Interviewer: The target is the CpXC domain-containing protein from Anaerococcus.

Target sequence: MKERLKEFHMTCPECGHGFDGEFNTAVFEDSIEREKILDGTFAQATCPECGHEFVLNYRFVYTDDSLKFMIINDPNFVDVKNRIALRSSFKLLDAVRRNEAEKFEVILTTDINDLREKIILMEAGLSLRAVELMKYILLESDDLSLSHDQVASFRYGLDESFDIITRGGDSMKLPFLREIYEKIYDQYSPYFEEKAEVIDRAWAFDFLKKIK

Starting minibinder: MTLKEVVFKLFDVFEDGAVEVRIAPNPFNPSDENILDVTPPYEDDDQLLLVDKKIKEMLKLFE

In silico complex, binder last:
């Protein structure tokens, strides 16, 4: 099944006009949608009343059959602690994945920008977990003079560098230092567990706390 | 069932409940977030537990 269309009823955030739009919930790497995800134009909507443009963050799955990974994006994953059904669904995904002859990596994201980053990382052959640990460790260092709560986004990009945006709207670019990545990977990868989970800065904090 | 089939079954189960749709964060101003309308997820706690029960029934097929 290469396509799964879902109709959403939307309320324009600018003018309040209600309208419907149709969006694909099954996206594959060999599609125009991959290019739109990478350039930031995926899931665009335009209000038919006022012309306001916005990008929807919604539940969909991105599948790469060549590299053997699947990213499930769902805004509700921010609330997994409070939703027993979400926790049960993660266990189901892990059980299904363990029973398949050819292993697919299953990745969970909460928004399209995180999904975009995970595609870039998987295509670069980098460990998602090691990169999140690298981000966490860089923020703990004095070099950036930023606290975790000051950071709105911290993402690896196609130019092989990190982009940081603060909650105040300032931006900075950091080089991706491969030597540091490899040291982090070598130190922590023996403790990585293959399971369906959101791999973000909160994950990195919990991971480092657990293994100490 | 295959992993892809299970994912779509999960989507079907959750789509009987709430679907949260948000405007994606602006990559240049990620603090600028709006959440669009969400169909009410469940009438009560019993419906939430029913969704969980359906998922656990599927889980038994693989354990």
């Amino acid at each position: 099944m290469k396509e799964r269309l879902k109709e959403f009823h939307m309320t324009c955030p600018e003018c309040g006009h209600g309208f419907d739009g149709e969006f694909n919930t099954a996206v594959f790497e060999d599609s125009i949608e991959r290019e739109k995800i990478l350039d930031g134009t995926f899931a665009q909507a335009t209000c038919p009343e006022c012309g306001h443009e916005f990008v929807l963050n919604y539940r969909f799955v991105y599948t790469d059959d060549s590299l053997k990974f699947m990213i499930i994006n769902d805004p509700n994953f921010v609330d997994v602690k409070n939703r027993i059904a979400l926790r049960s669904s993660f266990k189901l995904l892990d059980a299904v994945r363990r029973n398949e002859a050819e292993k697919f990596e299953v990745i969970l994201t909460t928004d399209i920008n995180d999904l975009r980053e995970k595609i870039i990382l998987m295509e670069a052959g980098l460990s998602l977990r090691a990169v999140e640990l690298m981000k966490y460790i860089l923020l703990e260092s004095d070099d950036l003079s930023l606290s975790h709560d000051q950071v709105a986004s911290f993402r690896y990009g196609l130019d092989e560098s990190f982009d940081i945006i603060t909650r105040g709207g300032d931006s900075m670019k950091l080089p991706f230092l491969r030597e540091i990545y490899e040291k982090i990977y070598d130190q922590y990868s023996p403790y990585f567990e293959e399971k369906a989970e959101v791999i973000d800065r909160a994950w990195a904090f919990d991971f480092l706390k657990k293994i100490k | 069932m295959t992993l892809k089939e299970v994912v779509f079954k999960l989507f079907d189960v959750f789509e009987d409940g709430a679907v949260e749709v948000r405007i994606a964060p602006n990559p240049f101003n990620p603090s600028d977030e709006n959440i669009l309308d969400v169909t009410p997820p469940y009438e009560d706690d019993d419906q939430l537990l029913l969704v969980d029960k359906k998922i656990k029934e599927m889980l038994k097929l693989f354990e």

Designer: All structures and binding effects here are computed predictions, not measurements.

Interviewer: What do the binder substitutions Glu20Gln and Ile23Phe do?

Designer: The pair is predicted to bind more weakly than the starting design. Ile23 rests against the target's Pro13 and Phe54, whereas the larger phenylalanine keeps only Pro13, perhaps fitting less well. Position 20 makes no lasting contact either way.

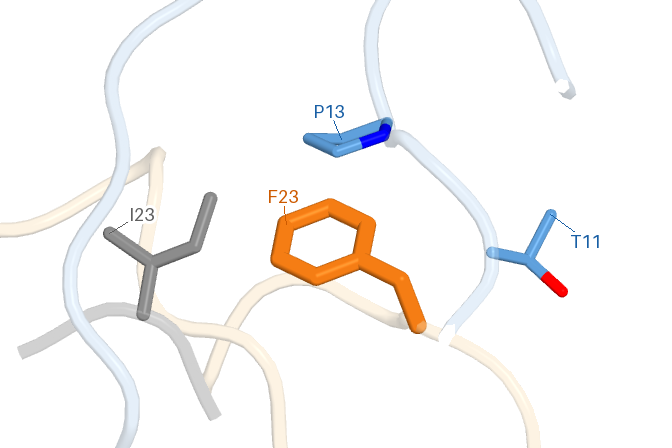
Ile23Phe near target Thr11 and Pro13, with the old binder overlaid on the new pose (old side chain gray, new orange, target residues blue). Dashes in these pictures mark polar contacts in a single prediction; some don't hold up in repeat predictions, and the text doesn't count them.

Interviewer: And Lys4Glu with Val6Met?

Designer: Predicted binding is far worse, and the binder cannot be placed reliably. Lys4 originally forms a salt bridge with target Asp65, which glutamate would plausibly repel. Val6, on the same first helix, sits against target Leu92 and Val96, so either change could matter.

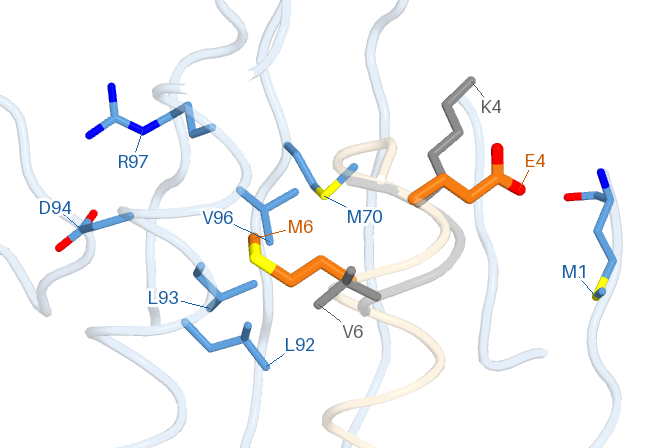
Lys4Glu and Val6Met overlaid on the earlier pose, near target Met70, Leu92 and Val96.

Interviewer: What about Lys4Ala and Met58Ile?

Designer: These are predicted to be strongly deleterious, again leaving the pose uncertain. Alanine cannot form the salt bridge, and isoleucine replaces a methionine that touches target Leu92.

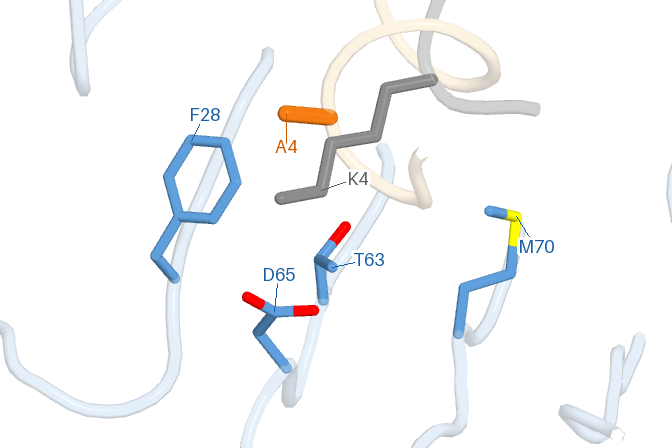
Lys4Ala near target Phe28, Asp65 and Met70.

Interviewer: How do Val7Ala, Phe11Lys, Ile23Met and Pro30Phe fare?

Designer: The modelled interface deteriorates sharply, with no dependable pose. Binder Val7 and Phe11 normally cover the target's Val61 and Ile72. Shrinking one and charging the other may spoil that hydrophobic patch, though neither is tested alone.

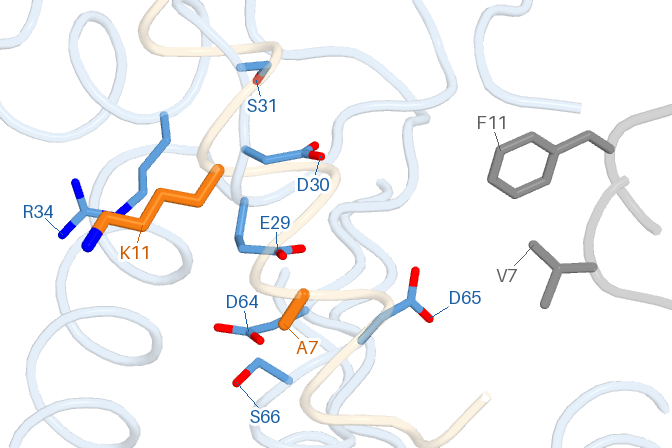
Phe11Lys and Val7Ala overlaid on the earlier pose, near target Glu29, Asp30 and Asp64.

Interviewer: Take Lys4Arg, Phe14Tyr, Pro40Phe and Leu50Lys.

Designer: This variant is predicted to bind worse, so the starting design remains the current lead. Arginine preserves the bridge to target Asp65. Tyr14 hydrogen-bonds to target Ser89 but leaves Arg59 and Ala85, while Phe40 reaches target Lys6, Arg59 and Asn76. These mixed changes identify no culprit.

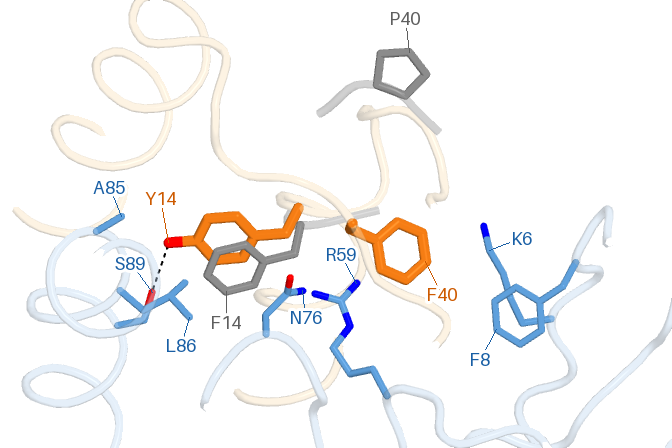
Phe14Tyr and Pro40Phe among target Lys6, Arg59, Asn76 and Ser89.

Interviewer: What happens with Asp37Asn?

Designer: It is predicted to bind more tightly and becomes the current lead. The aspartate, on the binder's second strand, has no stable partner. Asparagine hydrogen-bonds to target Asn57 and touches Pro75. A neutral amide, able to donate as well as accept hydrogen bonds, probably suits this spot better.

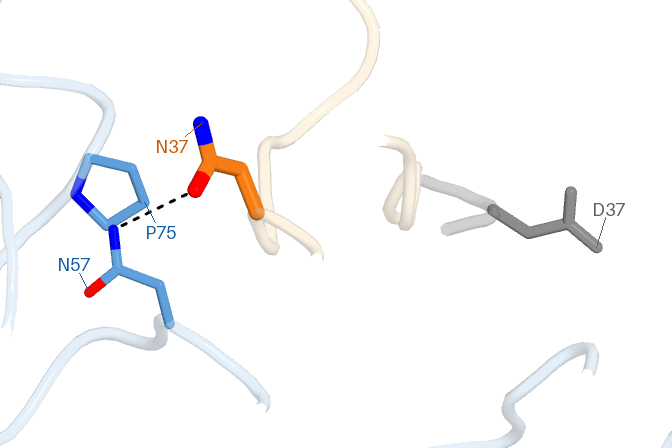
Asp37Asn beside target Asn57 and Pro75, with the old binder overlaid on the new pose.

Interviewer: And Glu15Asp?

Designer: Against the current lead, it is predicted to be deleterious. The salt bridges shift from target Arg4 and Arg59 to Lys6 and Arg59, and neighbouring binder Phe14 loses target Ala85, Leu86 and Ser89. The shorter side chain may pair its charge at the expense of nearby packing.

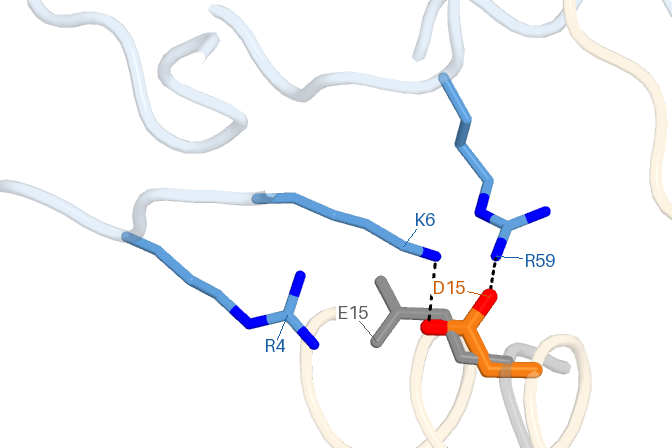
Glu15Asp with target Arg4, Lys6 and Arg59.

Interviewer: What comes of Phe28Asn, Pro30Asp, Glu33Tyr and Pro40Tyr?

Designer: The modelled interface improves, and all four loop substitutions carry forward. Where Pro40 simply touches target Asn76, tyrosine makes a backbone hydrogen bond to it and lies against Arg59. Asn28 only grazes the target, and positions 30 and 33 have no firm contacts in this model. Tyr40 is a plausible contributor, but the step does not isolate it.

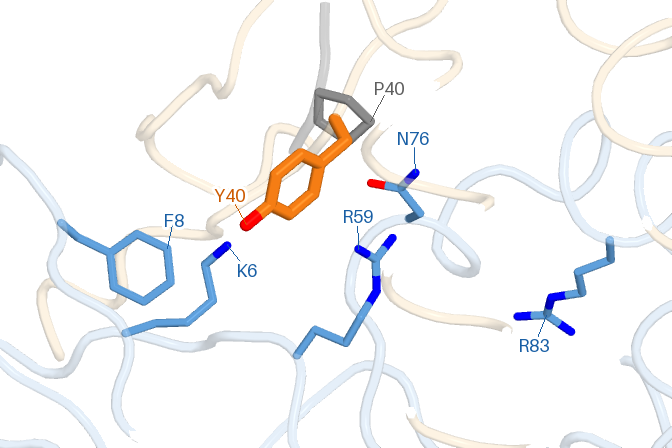
Pro40Tyr near target Arg59 and Asn76.

Interviewer: How about Phe14Leu with Asn34Asp?

Designer: Tighter binding is predicted, making this the current lead. Leu14 retains target Arg59 but gives up Phe77, Leu86 and Ser89. Asp34 keeps the hydrogen bonds to target His52 and the Val55 backbone while losing Phe54. Both residues touch less than before, so their contacts do not explain the gain.

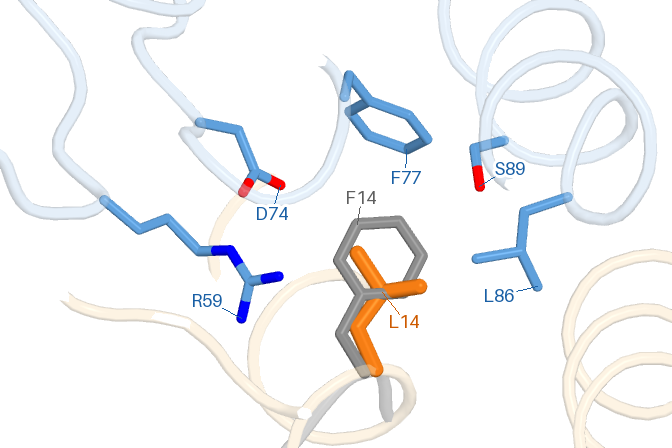
Phe14Leu near target Arg59, Phe77, Leu86 and Ser89.

Interviewer: And Lys4Tyr plus Leu36Lys?

Designer: They are predicted to bind much more weakly. Tyr4 trades the bridge to target Asp65 for contact with Phe28 and Met70. Lys36 maintains the backbone pairing with target Val55 and Asn57, but puts a charged residue against nonpolar Pro13 and Phe54. Either could be costly.

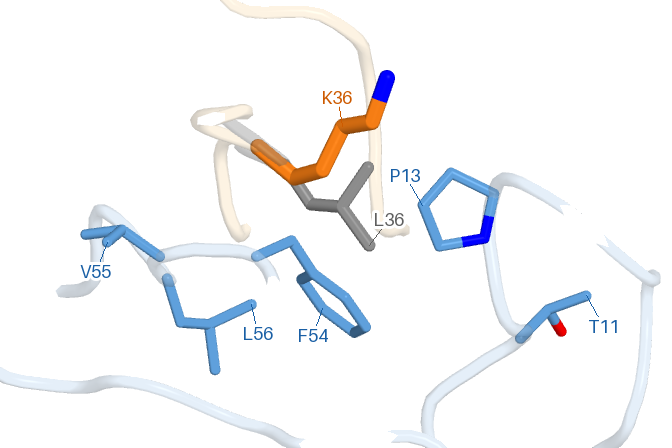
Leu36Lys beside target Pro13, Phe54 and Val55.

Interviewer: What of Lys4Leu, Gly17Ile, Gln47Ala and Leu49Asp?

Designer: Predicted binding is weaker. Leu4 meets target Phe28, Val61 and Met70 but cannot pair with Asp65. The other substituted positions make no lasting target contact, yet binder Tyr42, Leu48 and Val51 all lose target Leu86, so indirect effects may contribute.

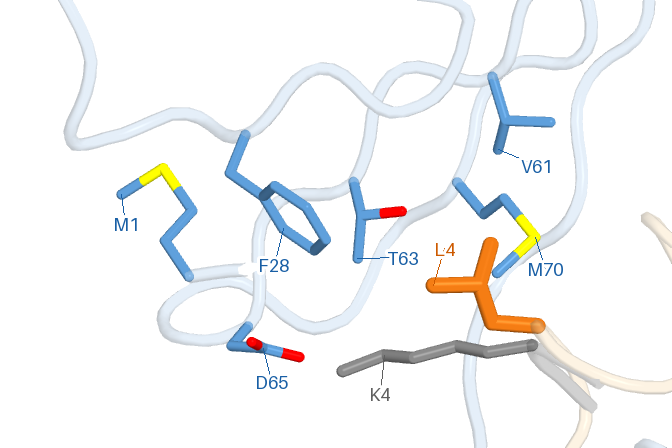
Lys4Leu among target Phe28, Val61, Asp65 and Met70.

Interviewer: Consider Phe8Glu, Phe11Tyr, Asp12Glu and Asp30Ile.

Designer: The modelled interface deteriorates greatly. Binder Phe8 lies against target Arg4, Thr25, Ala26 and Val61, whereas glutamate merely brushes Met1 and Arg4. Tyr11 loses target Phe60, and position 30 moves from target Ser153 to Ala152 and Ile165. Lost aromatic packing is a likely cause, though unproven.

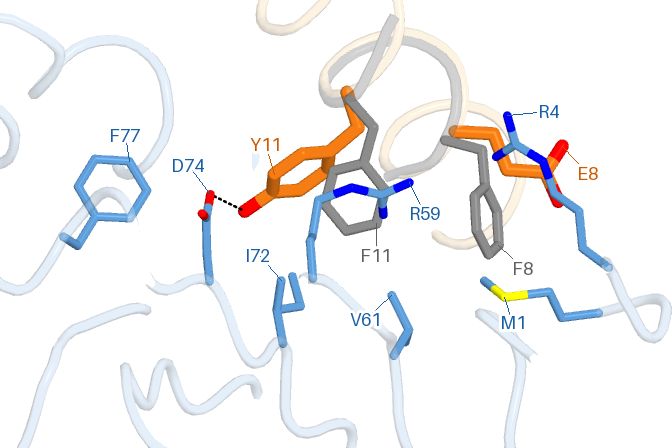
Phe11Tyr and Phe8Glu near target Arg4, Arg59, Val61 and Ile72.

Interviewer: And Leu14Phe, Tyr33Glu, Ile35Leu and Glu43Lys?

Designer: Together they are predicted to be deleterious. Phe14 exchanges target Arg59 for Ala85, Leu86 and Ser89, and Leu35 settles against target Val55 and Asn57. However, in the current lead Tyr33 rests on target Val55 and hydrogen-bonds to Asn113. Glutamate does neither, which may outweigh the added packing.

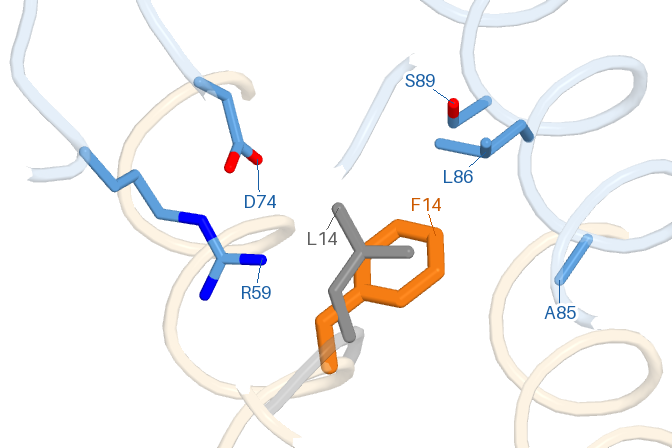
Leu14Phe near target Arg59, Ala85, Leu86 and Ser89.

Interviewer: What does Leu36Glu do?

Designer: It is predicted to bind far worse. Position 36 loses both its packing against target Pro13 and Phe54 and its backbone hydrogen bonds to Val55 and Asn57. Since this substitution comes alone, it suggests that a carboxylate at this hydrophobic spot is enough to disrupt the local strand pairing.

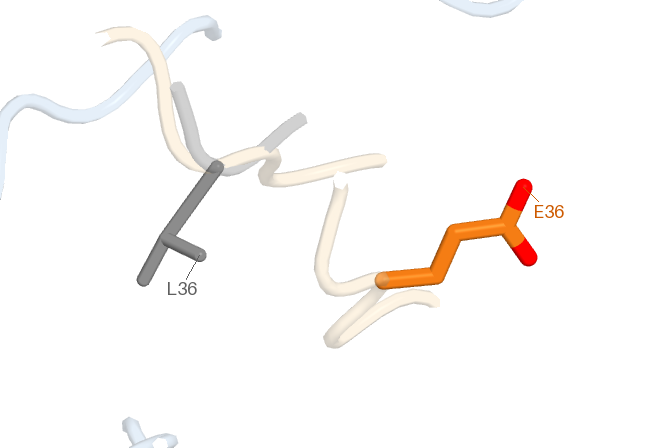
Leu36Glu with the old binder overlaid on the new pose, and no target residue near enough to draw.

Interviewer: How do Thr2Asn, Tyr40Arg, Asp52Ala and Leu59Ala compare?

Designer: They are predicted to bind worse than the current lead. On the second helix, Ala52 gives up the aspartate's hydrogen bonds to target Ser88, and Ala59 loses target Lys91. Arg40 keeps the backbone bond to target Asn76 but leaves Arg59, possibly through charge repulsion. These losses may add up.

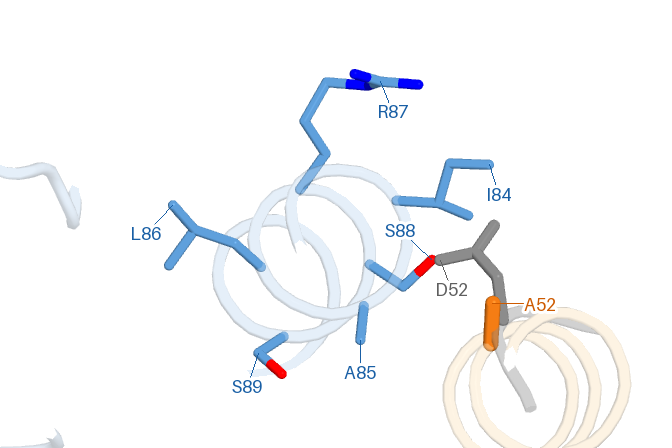
Asp52Ala near target Ile84, Ala85 and Ser88.

Interviewer: And Asn37Ser?

Designer: Weaker binding is predicted. Serine touches target Pro75 but misses the hydrogen bond to Asn57, probably because it is too short. Binder Asp45 also loses its salt bridge to target Lys81.

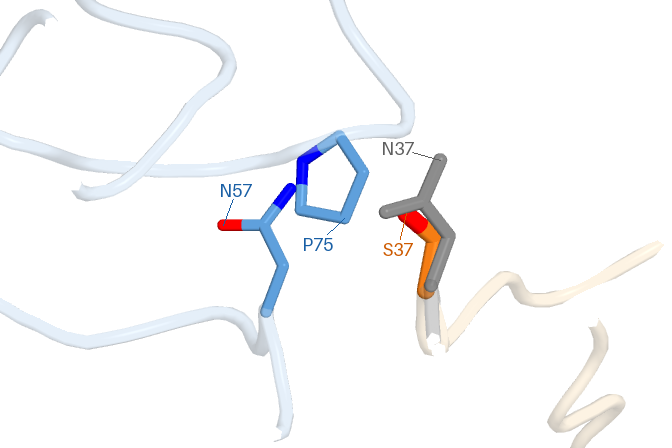
Asn37Ser beside target Asn57 and Pro75.

Interviewer: What about Lys4Pro, Leu36Ile, Tyr42His and Phe62Tyr?

Designer: The combination is predicted to be strongly deleterious. Ile36 and Tyr62 preserve their predecessors' contacts, but His42 loses target Leu86. Pro4 forfeits the bridge to target Asp65 and may also distort the first helix.

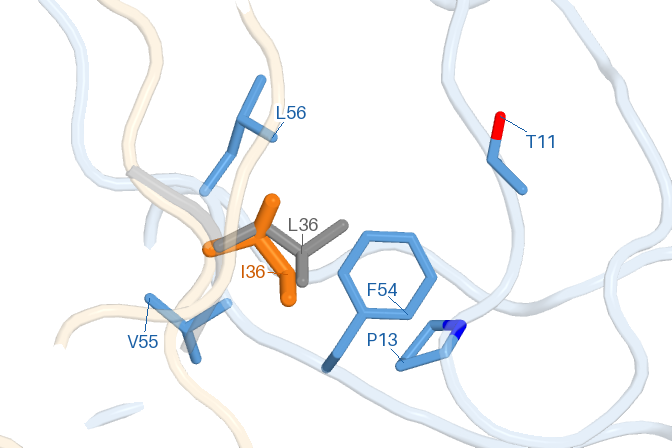
Leu36Ile against target Pro13, Phe54 and Leu56.

Interviewer: Which design comes out best?

Designer: The one combining Phe14Leu, Phe28Asn, Pro30Asp, Glu33Tyr, Asn34Asp, Asp37Asn and Pro40Tyr. It is predicted to bind far better than the start, with a confidently modelled interface.

Its sequence is: MTLKEVVFKLFDVLEDGAVEVRIAPNPNNDSDYDILNVTYPYEDDDQLLLVDKKIKEMLKLFE

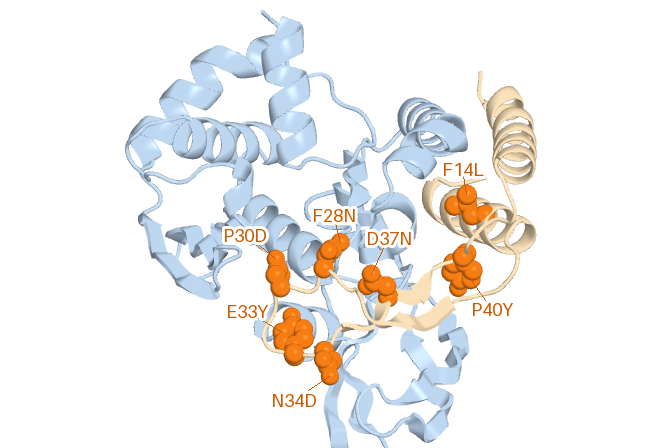
The final complex, with the target pale blue, the binder pale orange and side chains that differ from the start as orange spheres.

Interviewer: So what does this target want from a binder?

Designer: The predictions favor two helices with hydrophobic faces, plus a strand paired with the target's backbone at Val55 and Asn57. Binder Val7, Phe8 and Phe11 cover the target's Val61 and Ile72 region, while Val6, Ile55, Met58, Leu59 and Phe62 surround target Leu92.

The clearest preferences, from single substitutions, are leucine over glutamate at binder position 36, asparagine at 37 to reach target Asn57, and glutamate over aspartate at 15. With less certainty, the predictions favor Lys4 for target Asp65, Asp52 for target Ser88, and tyrosines at 33 and 40.

They argue against putting charges on the hydrophobic patches, shortening side chains that reach polar partners, and assuming that more contacts mean a better design.